# Tuning a helical minibinder against an ariadne-1-like ligase

The starting design is a 66-residue, three-helix minibinder. Its target is a sequence from a potential E3 ubiquitin-protein ligase, ariadne-1-like, of Endopterygota. All structures and binding changes here are computed, not measured.

Target sequence: SLFFIFFRYIFKKAVDILCSCRQTLMYTYVFAYYVKKNNQSVIFEDNQKDLESATECLSEYLERDITSENLADIKQKVQDKYRYCDSRRKVLLEHVHEGYEKEWWDYKE

Starting binder: MDYPLILFKQAVKILVKKSSKNDDDDDKDTDKQKVALELLDLAENSSDDDEAFRIVRYVVRYLRDQ

Predicted complex (target, then binder):
């Protein structure tokens, strides 16, 4: 039915975004290890923690049992959350790249 | 194509390589970097996201415990 087709599209999108967010986070852990602490590394760390929390929330929504009673609610929560996750992933990456351009990042040896 | 992520991945791999301070193709420090880069590559290519996270956390600990 149209509900199954639409729901499959939303879940496919959510999984793709979750994967991108998790790949981003994987590399942030290595980046964070090398970066010396300063004002900008604290902002980066806050952005990292926010993205971690958002991706865990999205993952939890995707694992819920779907019923006729909760289908619309779960669809809305999943769609809102993957949009948030993707937005925060982009903000995190933009902040990192701005730091390259403006030379914010100092690295450990 | 996710250019910001691709560029970030490349930049992180360069950080791992530069941290060696090896000025030649020598022994133990080169081996540690090679292991770290191979593990990052394995994590990137993993179909299991939870396993990928475990690998990356291992890489961070591996580098710290040196």

The binder lays helix 1 across a helical, aromatic-rich surface of the target. Binder Phe8 sits among target Tyr27, Thr28, Phe31, Leu93 and Val96, while binder Val12 and Leu15 extend the nonpolar strip toward target Tyr34. Helices 2 and 3 cover the neighboring surface, including target Met26, Tyr29 and Tyr33. Each mutant is compared with the baseline, the best design so far, and substitutions always refer to the binder.

## 1. P4I/F8S/K21R/E44F

For P4I/F8S/K21R/E44F, predicted binding to the target is far lower. The mutant has no reliable pose. Serine is too small to fill the hydrophobic site of binder Phe8, a plausible cause. However, Phe44 also cannot keep the hydrogen bond from Glu44 to target Tyr27, so blame cannot be assigned. The starting design remains the baseline.

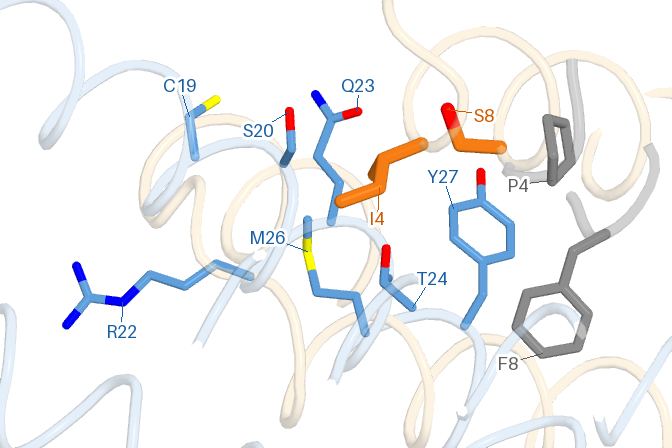
F8S and P4I, laid onto the earlier pose near target Gln23, Thr24 and Tyr27, with old side chains gray, new ones orange and target residues blue. Dashes in these pictures mark polar contacts in a single prediction; a bond that most other predictions lack is treated as absent in the text.

## 2. F8Y/S19G/K21M/L63S

The F8Y/S19G/K21M/L63S variant is predicted to leave the binder much less able to bind. No dependable pose emerges, and it is dropped. Tyrosine brings a hydroxyl into the largely nonpolar site at position 8, methionine cannot form the salt bridge from Lys21 to target Glu109, and serine offers target Tyr33 less surface than Leu63. Any of these could contribute.

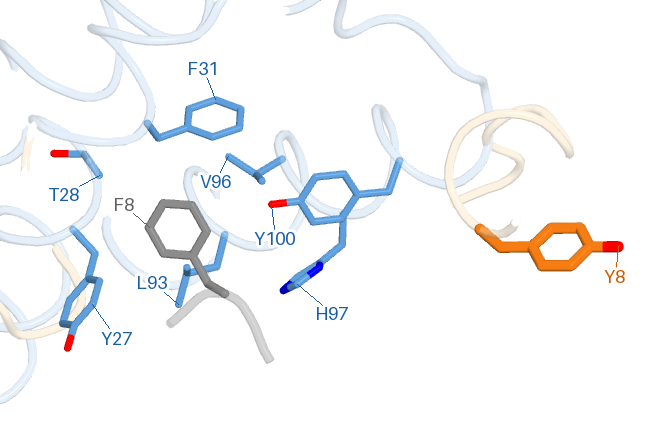
F8Y, laid onto the earlier pose among target Tyr27, Phe31, Leu93 and Val96.

## 3. K9L/V16Q/A43Q/V60E

K9L/V16Q/A43Q/V60E: a far worse binder, by prediction. Its placement is uncertain, and the baseline stands. Leucine cannot make the hydrogen bond from Lys9 to target Gln23. The other substitutions put polar groups where small nonpolar side chains meet target Tyr34, Met26 and Tyr29, which may trade water away for little return.

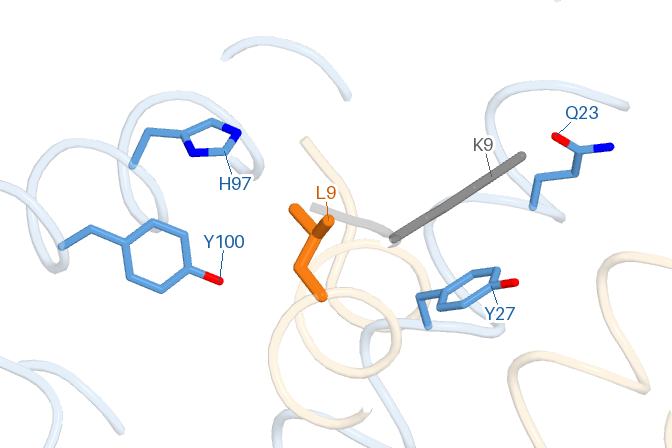
K9L, laid onto the earlier pose beside target Gln23 and Tyr27.

## 4. A11L

Were the binder to take on A11L, the predicted result would be a large loss of binding. In the baseline, which stays, Ala11 of helix 1 rests against target Tyr100. Leucine's longer, forked side chain may fit poorly there, but without a trustworthy pose this is only an inference.

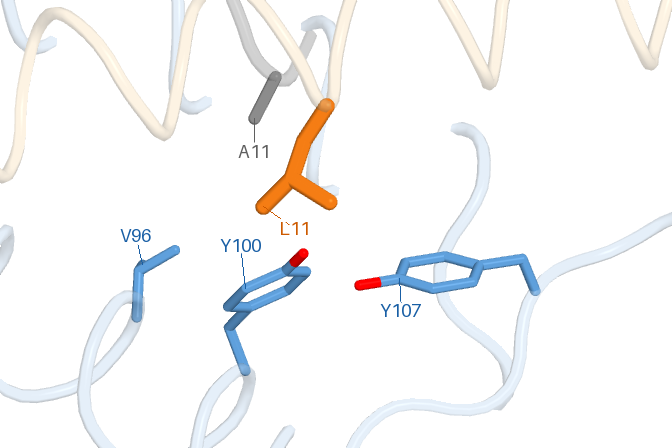
A11L near target Val96, Tyr100 and Tyr107.

## 5. R64K

For R64K, computed binding is about steady. Near the end of helix 3, lysine lies against target Tyr33 just as arginine does. Both are long and positively charged, and the contact seems not to need arginine's guanidinium group. The baseline keeps Arg64.

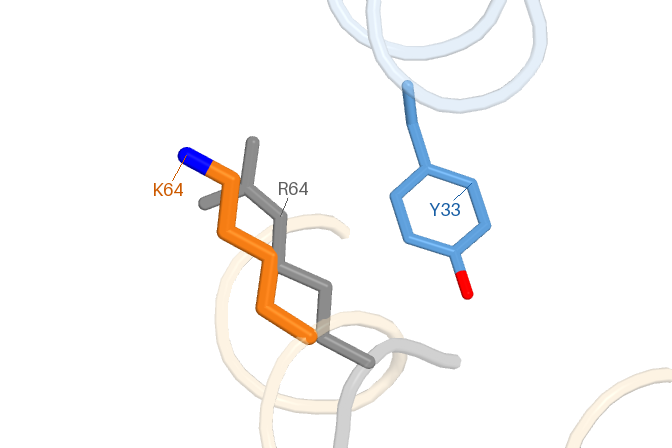
R64K beside target Tyr33.

## 6. L7R/L15I/Q33N/D50E

The L7R/L15I/Q33N/D50E variant is expected to leave the binder far better able to bind. It becomes the baseline.

Binder Leu7 only grazes target His97, whereas Arg7 packs against it, hydrogen-bonds to it and forms a salt bridge with target Glu94. Binder Ile15 keeps leucine's contacts with target Tyr34 and Tyr107 and adds Phe31. Binder Asn33 gains packing and a hydrogen bond with target Tyr34, where glutamine has no lasting partner. Binder Glu50 makes no steady contact.

Elsewhere, helix 3 gains contacts with target Met26 and Tyr27, while binder Pro4 and Glu44 lose hydrogen bonds. This mutant alone cannot apportion the credit.

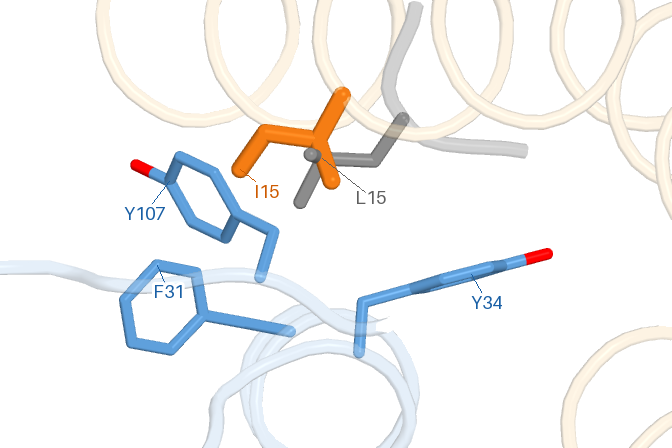
L15I among target Phe31, Tyr34 and Tyr107.

## 7. V12R

V12R: a much weaker binder in the prediction. Binder Val12 sits against target Tyr27 and Val30, in the middle of helix 1's nonpolar strip. Arginine probably brings too much length, along with a charge that is costly to bury. No credible pose is found, and valine stays.

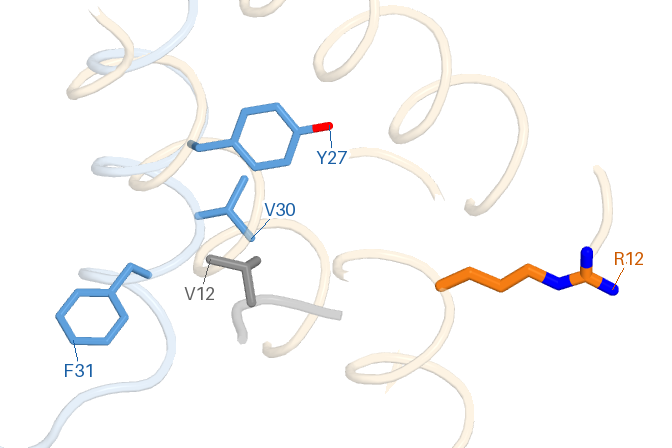
V12R, laid onto the earlier pose near target Tyr27, Val30 and Phe31.

## 8. F8N/K9E/S19P/K32Y

Were the binder to adopt F8N/K9E/S19P/K32Y, a large loss of binding would be expected. The pose is unresolved, and the mutant is discarded. Asparagine replaces the Phe8 ring with a small polar group, glutamate reverses the charge beside target Gln23, and proline may disturb helix 1. Tyrosine also replaces Lys32, which hydrogen-bonds to target Tyr33. These effects cannot be separated.

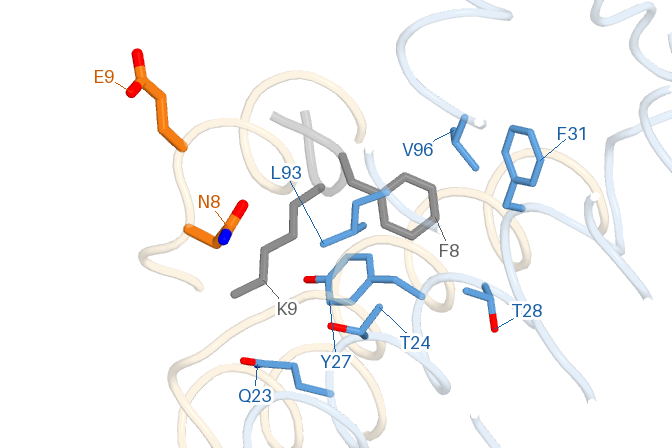
F8N and K9E, laid onto the earlier pose near target Gln23, Tyr27, Phe31 and Leu93.

## 9. I15L

For I15L, modelled binding is far lower. This reversal isolates one substitution from mutant 6. Leucine still touches target Tyr34 and Tyr107 but loses Phe31. Binder Arg7 also loses its salt bridge and hydrogen bond, although some contacts of the starting design return.

The two side chains are isomers, so shape is the likely explanation: isoleucine branches nearer the backbone and appears to fit this aromatic cluster better. Ile15 is retained.

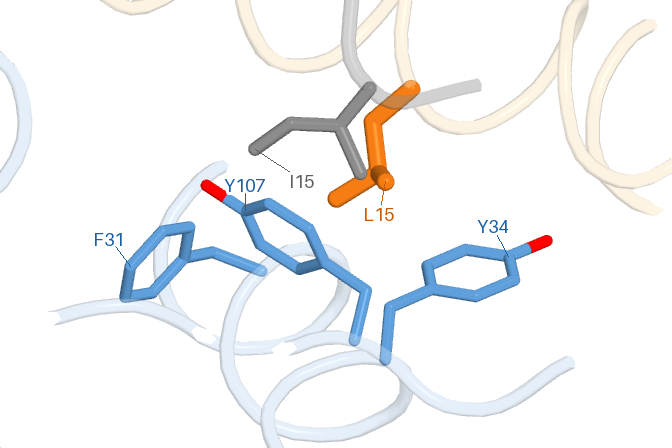
I15L among target Phe31, Tyr34 and Tyr107.

## 10. A43L

The A43L variant is computed to leave the binder far less able to bind. Ala43, in helix 2, only brushes target Tyr27. With leucine the pose shifts, and position 43 grazes target Arg8 instead. Binder Arg7 loses its salt bridge, and binder Lys32 its hydrogen bond to target Tyr33. The extra bulk may not fit the original arrangement, so alanine stays.

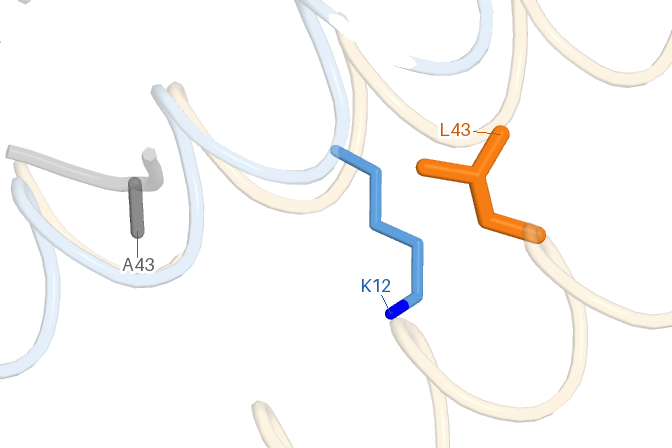
A43L near target Lys12, with the old binder laid onto the new pose.

## 11. A11I

A11I: a better binder, as modelled. Ala11 has no steady target contact in this baseline, whereas isoleucine reaches target His97 and Tyr100, plausibly filling spare room beside their rings. Binder Pro4 regains its backbone hydrogen bond to target His97, while binder Arg7 loses its bonds to target Glu94 and His97. The mutant becomes the baseline.

Compare A11L: size alone cannot explain both results. Branching may matter, but leucine was tried on the starting design, so the surroundings also differ.

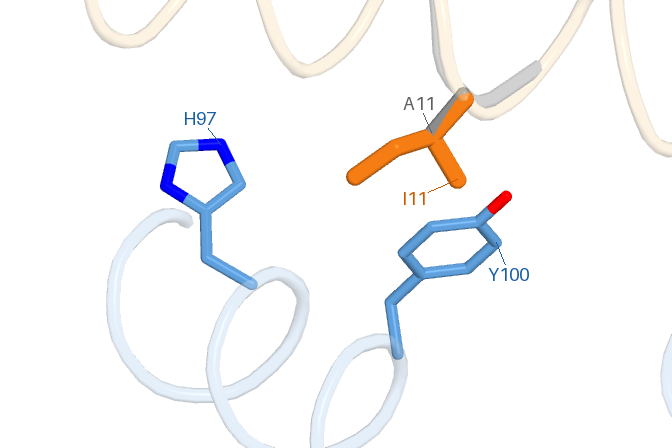
A11I beside target His97 and Tyr100.

## 12. L5I

Were the binder to take on L5I, predicted binding would hardly change. Leu5, early in helix 1, contacts target Gln23 and Thr24, and isoleucine keeps only Thr24. This site appears less sensitive to branching than position 15. The baseline keeps leucine.

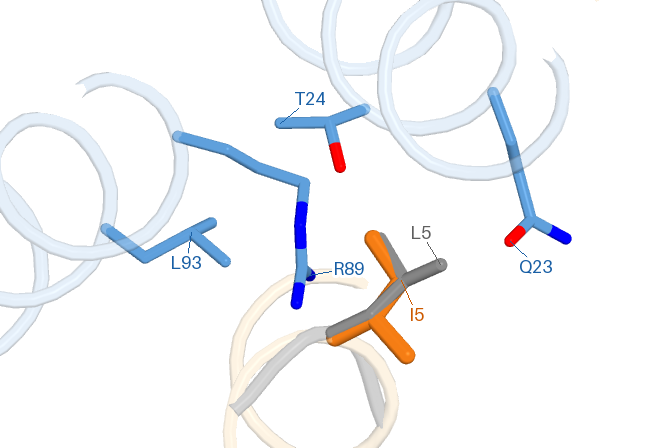
L5I near target Gln23 and Thr24.

## 13. P4K/L5F/K9A/K32V

For P4K/L5F/K9A/K32V, expected binding is far lower. Binder Lys4 contacts target Glu94 and His97 in place of proline's packing on Leu93, and binder Phe5 adds target Tyr27. Binder Ala9 still touches that tyrosine, while Val32 swaps a hydrogen bond to target Tyr33 for packing.

The pose shifts, separating binder Ile11 from target His97 and binder Val56 from target Tyr27. The new contacts apparently do not compensate, and the baseline holds.

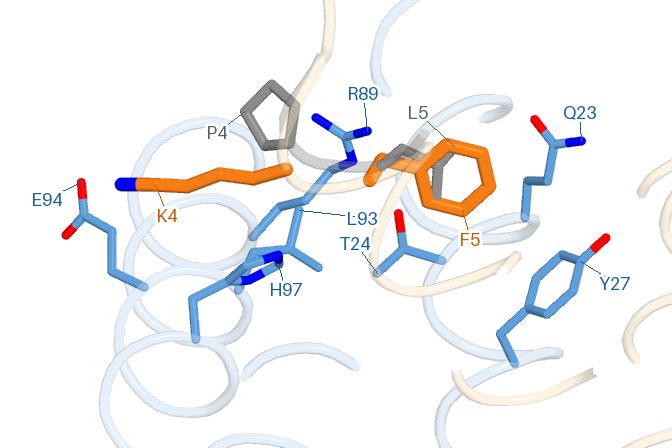
L5F and P4K near target Thr24, Tyr27, Leu93, Glu94 and His97.

## 14. R64L

The R64L variant is predicted to leave the binder about as able to bind as before. In this baseline Arg64 merely skims target Tyr29, while leucine rests on target Tyr33. Together with R64K, this suggests that the end of helix 3 is indifferent to these changes, even loss of charge. Arginine stays.

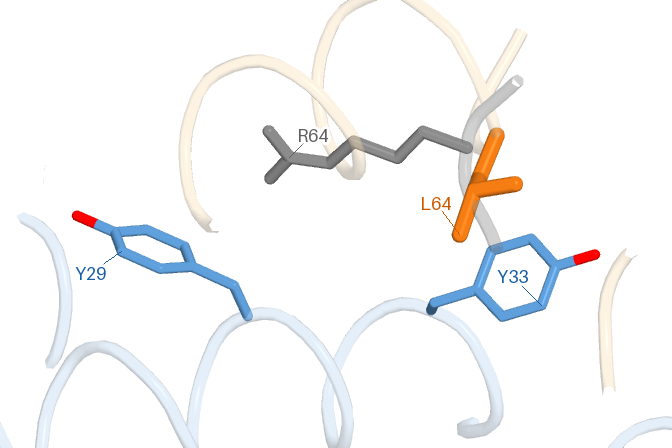
R64L near target Tyr29 and Tyr33.

## 15. K9F/L40A/V56F/V59Y

K9F/L40A/V56F/V59Y: a far poorer binder, by computation. Three aromatic rings arrive where the binder meets target Met26, Tyr27 and Val30, while Leu40, which lightly touches the latter two, shrinks. Crowding or disturbed packing between the binder's helices is possible, but no reliable pose is available to check. The baseline is unchanged.

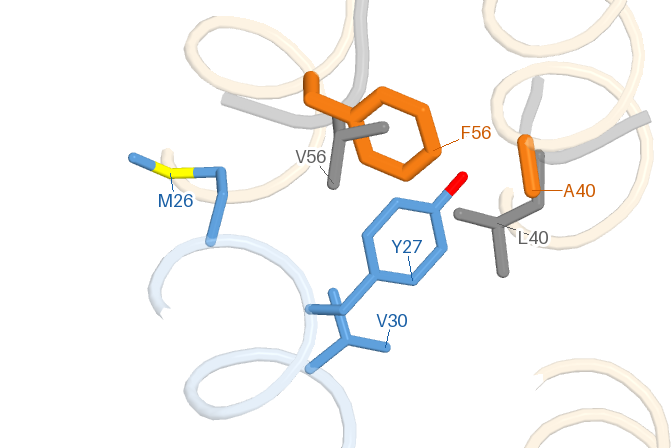
V56F and L40A, laid onto the earlier pose near target Met26, Tyr27 and Val30.

## 16. L5H/F8L/V56E/L63V

Were the binder to carry L5H/F8L/V56E/L63V, the modelled result would be a large loss of binding. The mutant has no convincing pose and is set aside. Leucine keeps position 8 hydrophobic but lacks the broad ring, and Glu56 puts a charge against target Met26 and Tyr27. Both are plausible liabilities, though neither is separated from the changes at positions 5 and 63.

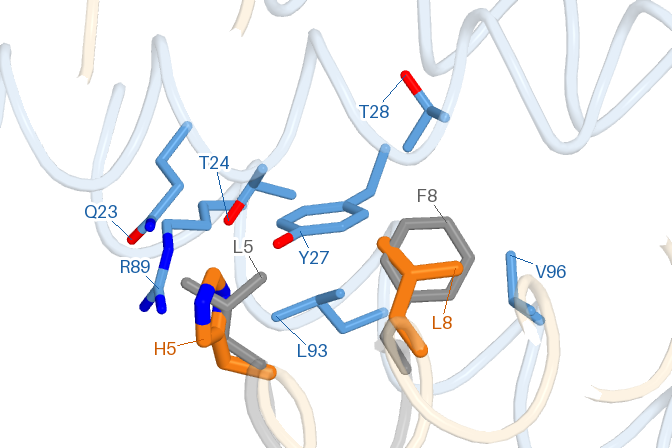
F8L and L5H near target Thr24, Tyr27, Leu93 and Val96.

## 17. V12M

For V12M, predicted binding is lower. Methionine keeps valine's contacts with target Tyr27 and Val30 and adds Phe31, while binder Ile14 and Leu40 also gain packing. These contacts do not explain the decline. Taken with V12R, it suggests that a short, rigid side chain suits this site better than a long, flexible one. Val12 stays.

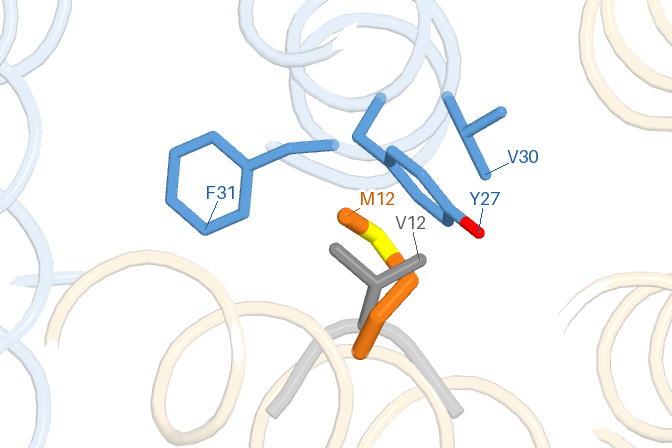
V12M among target Tyr27, Val30 and Phe31.

## What this target wants from a binder

The best design is mutant 11, carrying L7R/A11I/L15I/Q33N/D50E. It has a confidently modelled interface and is predicted to bind far better than the start.

Final binder: MDYPLIRFKQIVKIIVKKSSKNDDDDDKDTDKNKVALELLDLAENSSDDEEAFRIVRYVVRYLRDQ

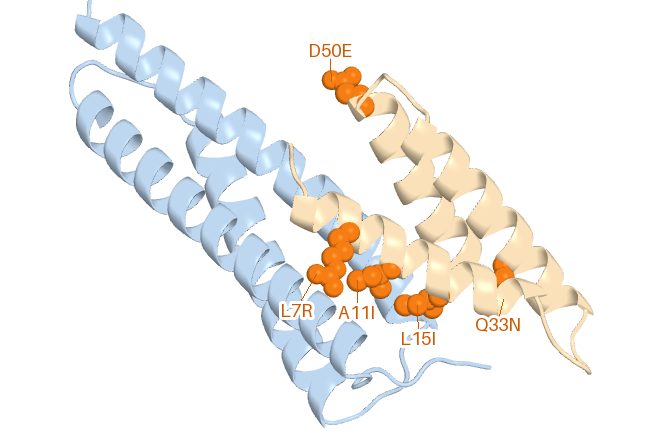
The final complex, with the target pale blue, the binder pale orange and side chains that differ from the start as orange spheres.

The predictions favor a closely fitted hydrophobic strip on binder helix 1. Single substitutions support isoleucine at 11 against target His97 and Tyr100, valine at 12 against target Tyr27 and Val30, and isoleucine at 15 against target Phe31, Tyr34 and Tyr107. Binder Phe8 appears to anchor the strip. Every mutant replacing it fares far worse, though each carries other substitutions too.

On helix 3, binder Phe53, Val56, Val60 and Leu63 provide nonpolar cover from target Met26 to Tyr34. Polar contacts border the interface: binder Asp2 pairs with target Arg89, binder Arg7 now with target Glu101, and binder Lys32 and Asn33 with target Tyr33 and Tyr34, respectively. None is tested alone.

Binder positions 5 and 64 tolerate the single substitutions tried. The predictions disfavor long or charged side chains at 12, leucine at 15 or 43 and, at least in the starting design, leucine at 11. Above all, they favor matching side-chain shape to each site over simply adding bulk or contacts.